Shaping a small helical binder for a LuxR-type regulator

A phenylalanine stands near the start of a helix on this target, a LuxR C-terminal-related transcriptional regulator from Enterobacteriaceae. Around it lie a mostly nonpolar helical surface and loops carrying polar side chains. The starting design, a 74-residue minibinder, covers this site with three helices.

Target sequence: MMYPPYQLVILSNNYFLWLGLKHALPFMINPAPTPQWFNLENDDSVFKLREKILNDNSESKWLIVTEHNRVEEVQQCLPPERACVFSDKLSLKMMSQQLKKPEFRRTLRREAPLTHAEIHVCLLIIMGYSPSDIANMLHKSPKTIYTHRRNAMTKFHCNSLAELHRKIRIMNNSSLHQ

Starting binder: MSDEELDEEIEELLSQIERLFKKLFESGDEEKASSSLRRLMSIGSNIDEGASTPEEKAKKMIRFLRELIREIIS

Predicted complex (target, then binder):
Amino acid sequence: MMYPPYQLVILSNNYFLWLGLKHALPFMINPAPTPQWFNLENDDSVFKLREKILNDNSESKWLIVTEHNRVEEVQQCLPPERACVFSDKLSLKMMSQQLKKPEFRRTLRREAPLTHAEIHVCLLIIMGYSPSDIANMLHKSPKTIYTHRRNAMTKFHCNSLAELHRKIRIMNNSSLHQ
Amino acid sequence: MSDEELDEEIEELLSQIERLFKKLFESGDEEKASSSLRRLMSIGSNIDEGASTPEEKAKKMIRFLRELIREIIS
């Protein structure tokens, strides 16, 4: 039997999403990959998943199931050639259909993954540091920090710092009274 | 209930739910399985509503898990 090698991740702090899908998957995909539970424990959790995917030397494709409210933001963080993100709101029938034929797309140049420098700046922004504080902390010019922020905003399709901040929080946090 | 007793009750309820879900998916009843999964996924937001202490969150979780078990069995 020929099939793409899939890595399946349930990206959530919701134990019950994990529990339910762990037992549903053998009835949705044949053969079913063993699911990995990836918690959103920290503000850098999705960035760590991104690094795991980028460092994966196998030719595996990654299937990510997460809460509906963060699907777009998580997808924007992950390489679209390697990872496809699905909503937990899909019916079991629709999820089965989409997991059998996931769509991976070519990364456009302006949709390239965040660089390590861009991620680092994003993390410091959500911790509440100003660009001048970040410049001092990283021993860089403020212009460099603004460039990293602007590039990250472009990759997240944001037009304001408030929107960037909101997207980073949405993609890295469960719905803890969000 | 003491904190240890709350943790033990939650663990028992989780074991019970895991067994019920396994049987439910094996039965092939997609509609009930999908409905029960949707119920499960709502638990996180419901538990944090109004609860301020770990004890209050644990009691809400126990209540929700018991309701879900009753729904699956019926």

All structures and binding effects here come from computation, not experiment. Each round mutates the parent, meaning the best design so far. Mutated positions always belong to the binder, and the residues they touch belong to the target.

Round 1 puts a charge on the binder's second helix, S to D at position 34, where the serine rests against the target's L92. What does an acid do here?

Prediction: Affinity increases sharply, and this becomes the parent. D34 touches the target's S91 and L92 and hydrogen bonds to the L92 backbone, while the binder's L40 picks up target L19. The carboxylate probably anchors this end of the helix by accepting a bond from a backbone NH.

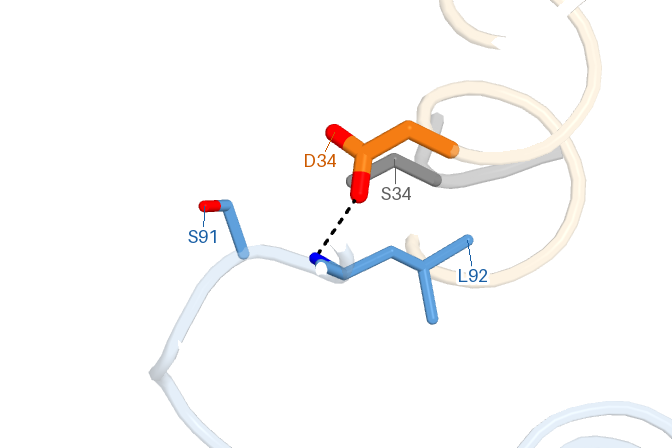
S to D at position 34 beside target S91 and L92, with the old side chain in gray, the new one in orange and target residues in blue. In every panel, a dashed line is a polar contact in that particular model; the text counts only contacts that most of the models share.

Round 2 changes G to A at position 44, farther along that helix. The glycine only grazes the target's F16. How does an added methyl group fare?

Prediction: It scores below the parent and is dropped. A44 just brushes target N14. The helix may pass too close to the target here to welcome a side chain.

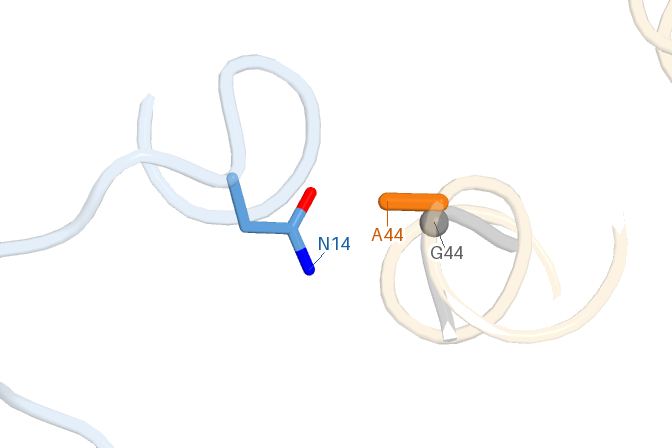
G to A at position 44, with target N14.

Round 3 pairs F to M at position 25, in the first helix, with L to K at position 40, in the second. The phenylalanine lies on target A24 and F27, the leucine on F16 and L19. What follows?

Prediction: The pair is very harmful, leaving no reliable binding arrangement, and the parent stays. A charged lysine on a greasy patch is a plausible cause, though neither mutation is tested alone here.

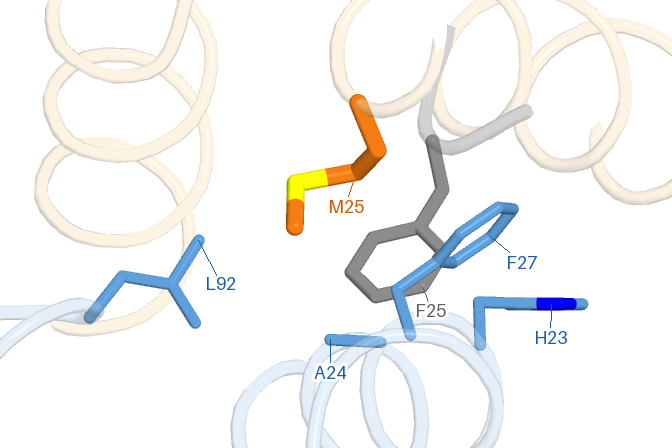
F to M at position 25, with target H23, A24, F27 and L92.

Round 4 swaps isomers, L to I at position 37. This second-helix leucine sits against target G20 and L92. Does shape matter at equal size?

Prediction: Affinity decreases, so leucine stays. I37 touches the same two residues, and the binder's F21 gains target H23, so the contacts do not explain the loss. Isoleucine branches closer to the backbone and may fit the helix less comfortably.

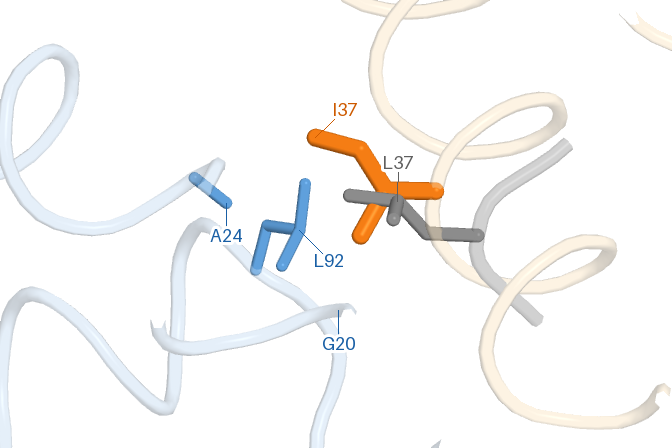
L to I at position 37, with target G20, A24 and L92.

Round 5 tries D to N at position 34, where the aspartate touches target S91 and bonds to the L92 backbone. How does the neutral amide compare?

Prediction: It scores far below the parent, with no dependable placement on the target, and is discarded. The two side chains are nearly the same shape, which suggests that the charge, or having two acceptor oxygens, is what counts.

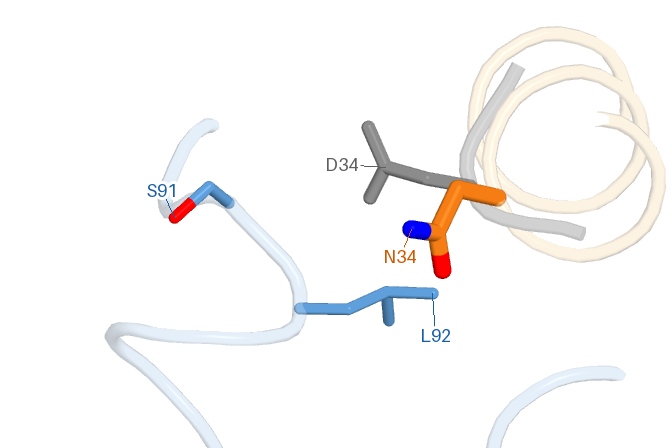
D to N at position 34, with target S91 and L92.

Round 6 makes three mutations: F to Y at position 25, L to F at position 40 and, in the third helix, M to V at position 61. The old residues touch target A24 and F27, F16 and L19, and F16, respectively. What do they do together?

Prediction: The trio is harmful and is not kept. Y25 holds target F27 but loses A24, F40 adds G20, and V61 still reaches F16. The binder's L14, K22 and L37 also gain contacts, so touching more of the target need not mean a better fit. No single culprit can be named.

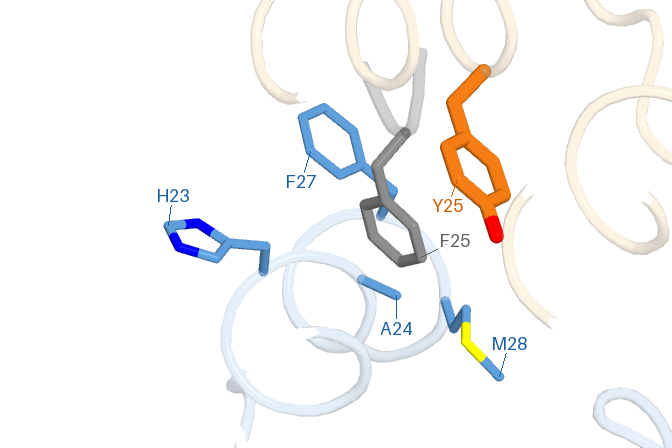
F to Y at position 25, with target H23, A24, F27 and M28.

Round 7 combines L to N at position 40 with I to Y at position 43. These second-helix residues both lean on target F16, and the leucine also meets L19. How does the patch take an amide and a phenol?

Prediction: Affinity falls steeply, no trustworthy complex emerges, and the parent stands. Asparagine may strip away nonpolar cover, tyrosine may crowd the site, or both.

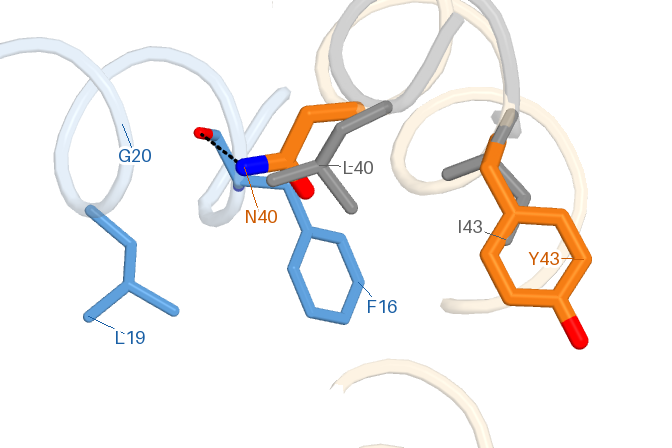
L to N at position 40 and I to Y at position 43, with target F16, L19 and G20.

Round 8 moves toward the end of the second helix, with S to H at position 45 and I to V at position 47. Neither old residue touches the target consistently. Do they matter?

Prediction: The pair scores above the parent and replaces it. H45 and V47 make no lasting contact either, so the interface offers no direct explanation. An effect on how the helix sits is possible.

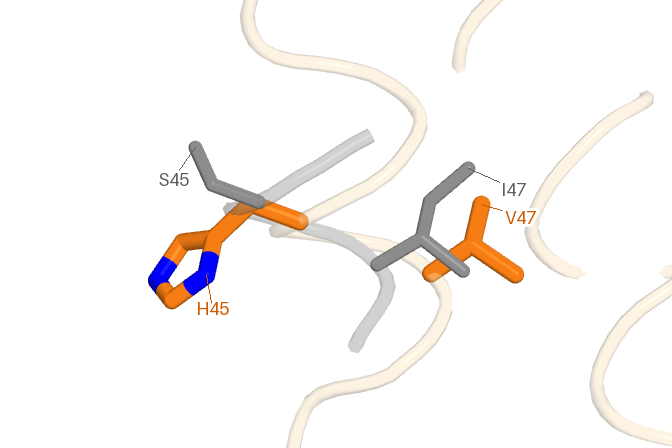
S to H at position 45 and I to V at position 47, with no target residue near enough to draw.

Round 9 brings D to A at position 34 and L to W at position 40. The aspartate bonds to the target's L92 backbone, and the leucine covers F16 and L19. What comes of shrinking one and enlarging the other?

Prediction: The variant scores far lower, finds no convincing position, and is set aside. Alanine cannot make the side-chain hydrogen bond, which could be reason enough, but the bulky tryptophan may contribute.

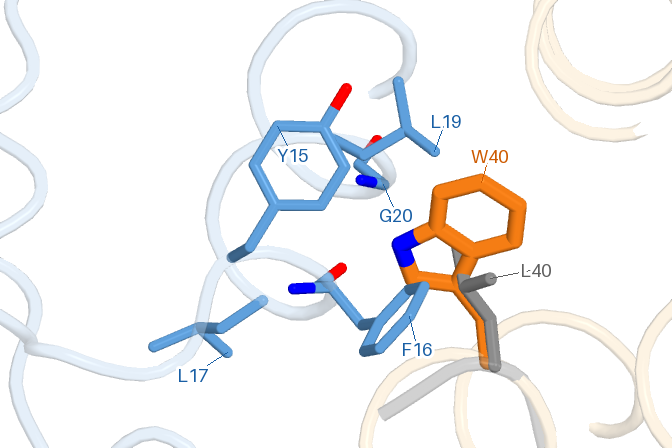
L to W at position 40, with the variant overlaid on the earlier design's pose and target Y15, F16, L17, L19 and G20 drawn.

Round 10 tests F to Y at position 25, I to V at position 43 and G to I at position 44. In this parent, F25 touches target H23, A24, F27 and L92, while I43 contacts F16 and G44 skims it. Where does this lead?

Prediction: Affinity decreases greatly, and the parent is retained. The binder docks differently: Y25 keeps only target F27, V43 loses steady contact, and I44 meets L17 and G20. A large side chain at 44 may force the move, in keeping with round 2, though the other mutations cloud the picture.

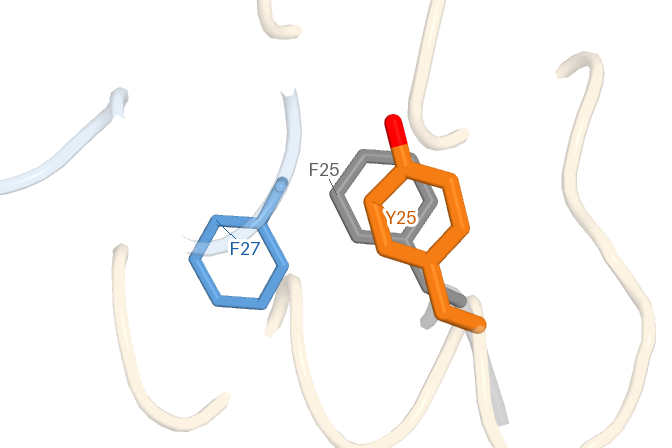
F to Y at position 25 near target F27, with the old binder overlaid on the new pose.

Round 11 changes E to A at position 18 and M to I at position 41. The first-helix glutamate touches target L19, hydrogen bonds to H23 and forms a salt bridge with the target's K22. The second-helix methionine lies on target L17 and bonds to N14 through its backbone. What is the net effect?

Prediction: The pair is helpful and carries forward. A18 merely brushes target H23, I41 keeps both of methionine's contacts, and the binder's F21 loses target G20. These contacts do not account for the gain. Perhaps exposed polar bonds are worth little against competing water, or the less flexible isoleucine fits better.

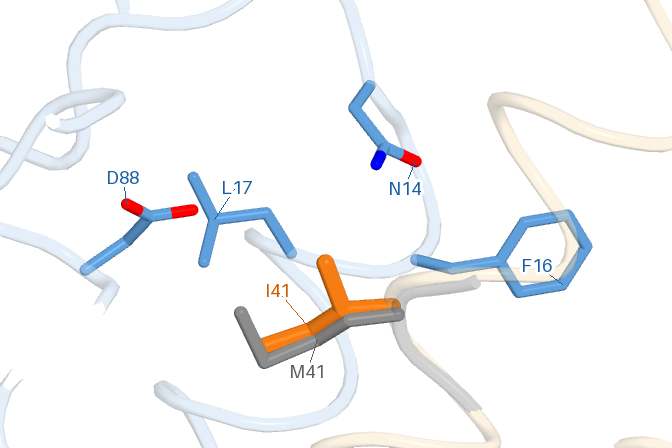
M to I at position 41, with target N14, F16, L17 and D88.

Round 12 introduces D to H at position 48, ending the second helix, plus A to L at position 58 and M to F at position 61 in the third. Only the methionine has a steady partner, target F16. What do larger side chains do here?

Prediction: Affinity increases, giving a new parent. The binder shifts, with H48 against target N13 and N14, L58 on F16, and F61 on F16 and L19. The binder's E11 gains a salt bridge to target K22 and a hydrogen bond to H23. Its L14 trades target Y15 for L19, and its F25 leaves H23 and A24. Fuller burial of F16 is a likely benefit, but the credit belongs to the set.

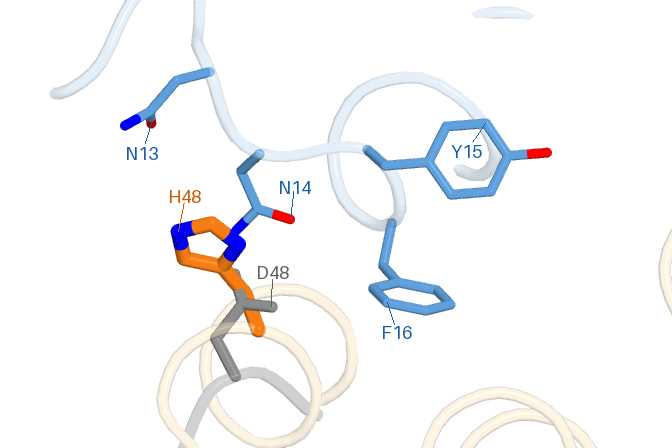
D to H at position 48, with target N13, N14, Y15 and F16 and the old binder overlaid on the new pose.

Round 13 replaces a leucine in each helix: L to Y at position 14, L to R at position 40 and L to N at position 58. They touch target L19 and H23, G20, and F16, respectively. How do more polar residues compare?

Prediction: They are very harmful together, yielding no credible complex, and the leucines stay. Polar groups probably suit this greasy surface poorly, although their separate effects are unknown.

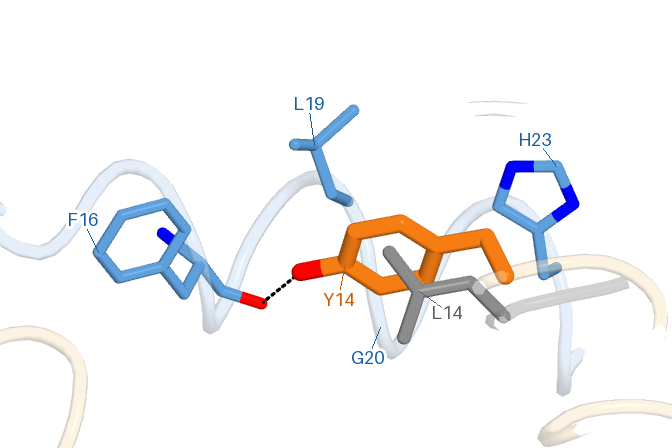
L to Y at position 14, with target F16, L19, G20 and H23.

Round 14 takes F to M at position 25 by itself. The ring now sits among target F27, M28 and L92. What happens with a slimmer, flexible chain?

Prediction: It scores above the parent and is adopted. M25 touches only target L92, but the binder's A18 gains F27, and its F21 and L37 both gain M28. Its E11 loses the salt bridge. Removing the ring may let the neighbors settle closer. This casts more suspicion on the lysine in round 3, although that parent was different.

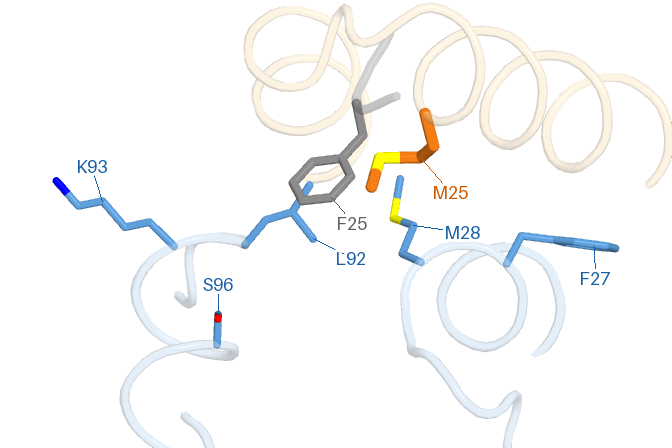
F to M at position 25, with target F27, M28, L92, K93 and S96.

Round 15 tries A to S at position 18, H to I at position 48 and L to V at position 58. The alanine rests on target H23 and F27, the histidine on N13 and N14, and the leucine on F16. What is their combined effect?

Prediction: Affinity drops a long way, the binder has no reliable placement, and the parent remains. Isoleucine may be a poor partner for two asparagines, valine may fall short of F16, and serine adds a hydroxyl beside a nonpolar ring. Any of these could matter.

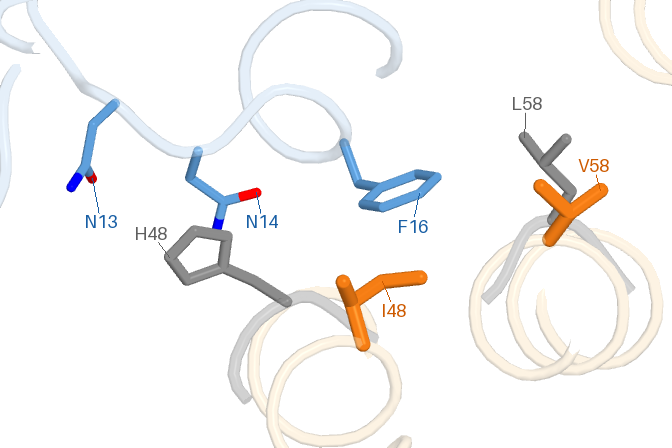
H to I at position 48 and L to V at position 58 near target N13, N14 and F16, with the variant overlaid on the earlier design's pose.

Round 16 combines F to Y at position 21, V to I at position 47 and H to F at position 48. The binder's F21, in the first helix, lies on target A24 and M28. Its V47 now meets target F16, and H48 meets N13 and N14. How do these related side chains fare?

Prediction: The variant scores far below the parent and is dropped, with no well-defined complex. As in round 15, a nonpolar residue replaces H48, hinting that the asparagine loop prefers a polar neighbor. The new hydroxyl at 21 or extra bulk at 47 could also be responsible.

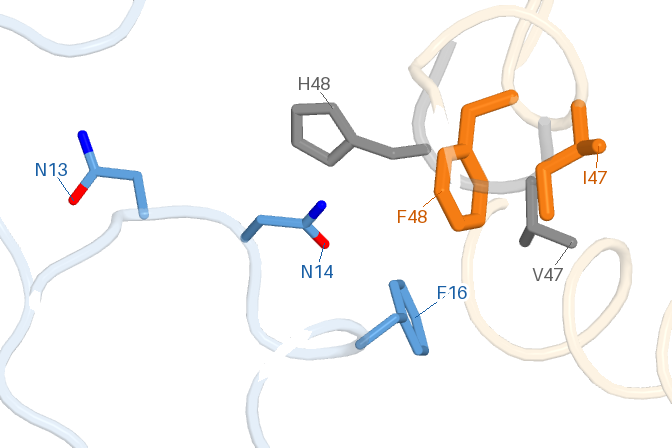
H to F at position 48 and V to I at position 47, with target N13, N14 and F16.

Round 17 adds two rings, I to F at position 41 and L to F at position 58. The isoleucine nestles against target L17, L21 and D88, and the leucine against F16. What do aromatics bring?

Prediction: The pair is strongly harmful and is not kept. F41 has the same partners, and F58 adds target Y15 to F16. However, the binder's M25 loses target L92, and its H45 loses a hydrogen bond to N14. The extra bulk may prop the binder away from those contacts.

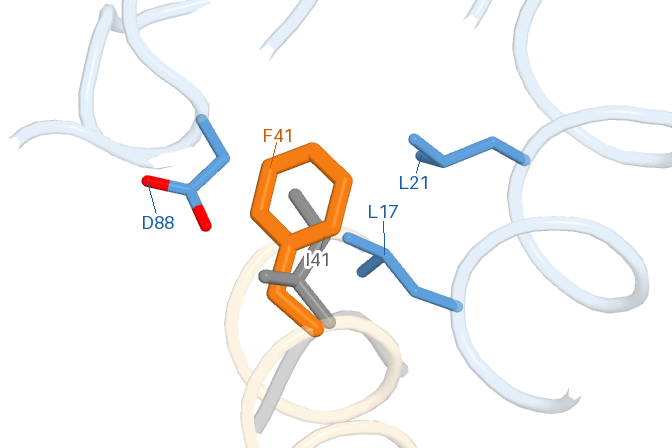
I to F at position 41, with target L17, L21 and D88.

The best design overall comes from round 14 and carries the mutations of rounds 1, 8, 11, 12 and 14. It scores far above the starting binder, and its interface is predicted with confidence.

Final binder: MSDEELDEEIEELLSQIARLFKKLMESGDEEKADSSLRRLISIGHNVHEGASTPEEKLKKFIRFLRELIREIIS

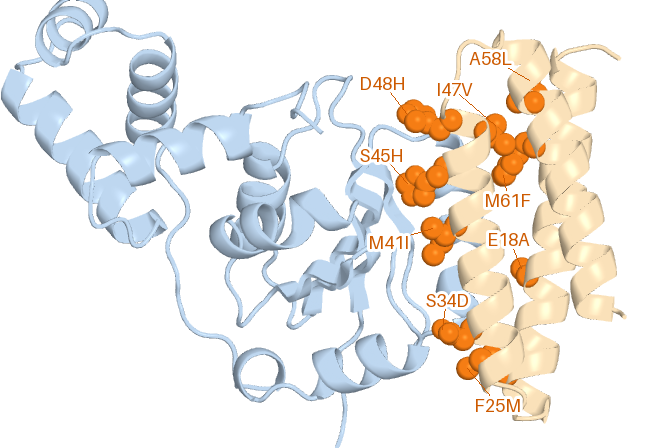
The final complex, with the target in pale blue, the binder in pale orange and side chains that differ from the start as orange spheres.

The predictions most clearly favor aspartate at binder position 34, bonded to the target's L92 backbone. They also favor nonpolar cover for target F16, supplied by the binder's V47, L58 and F61, with K57 alongside. The binder's L14, A18, F21, L37, L40 and I41 cover the target's helical surface from L17 to M28, and methionine is preferred to phenylalanine at 25, next to target L92.

At the edges, the favored design is polar. Its H45 bonds to target N14 and D88, H48 lies against N13 and N14, R38 bonds to the K89 backbone, and E11 bonds to H23. Glycine suits position 44, where the binder's backbone bonds to target N14.

Single mutations argue against asparagine or serine at 34, isoleucine at 37 and alanine at 44. With less certainty, since the evidence comes from combinations, the predictions disfavor polar or bulky replacements for L40, tyrosine at 25, nonpolar residues at 48, and rings at both 41 and 58.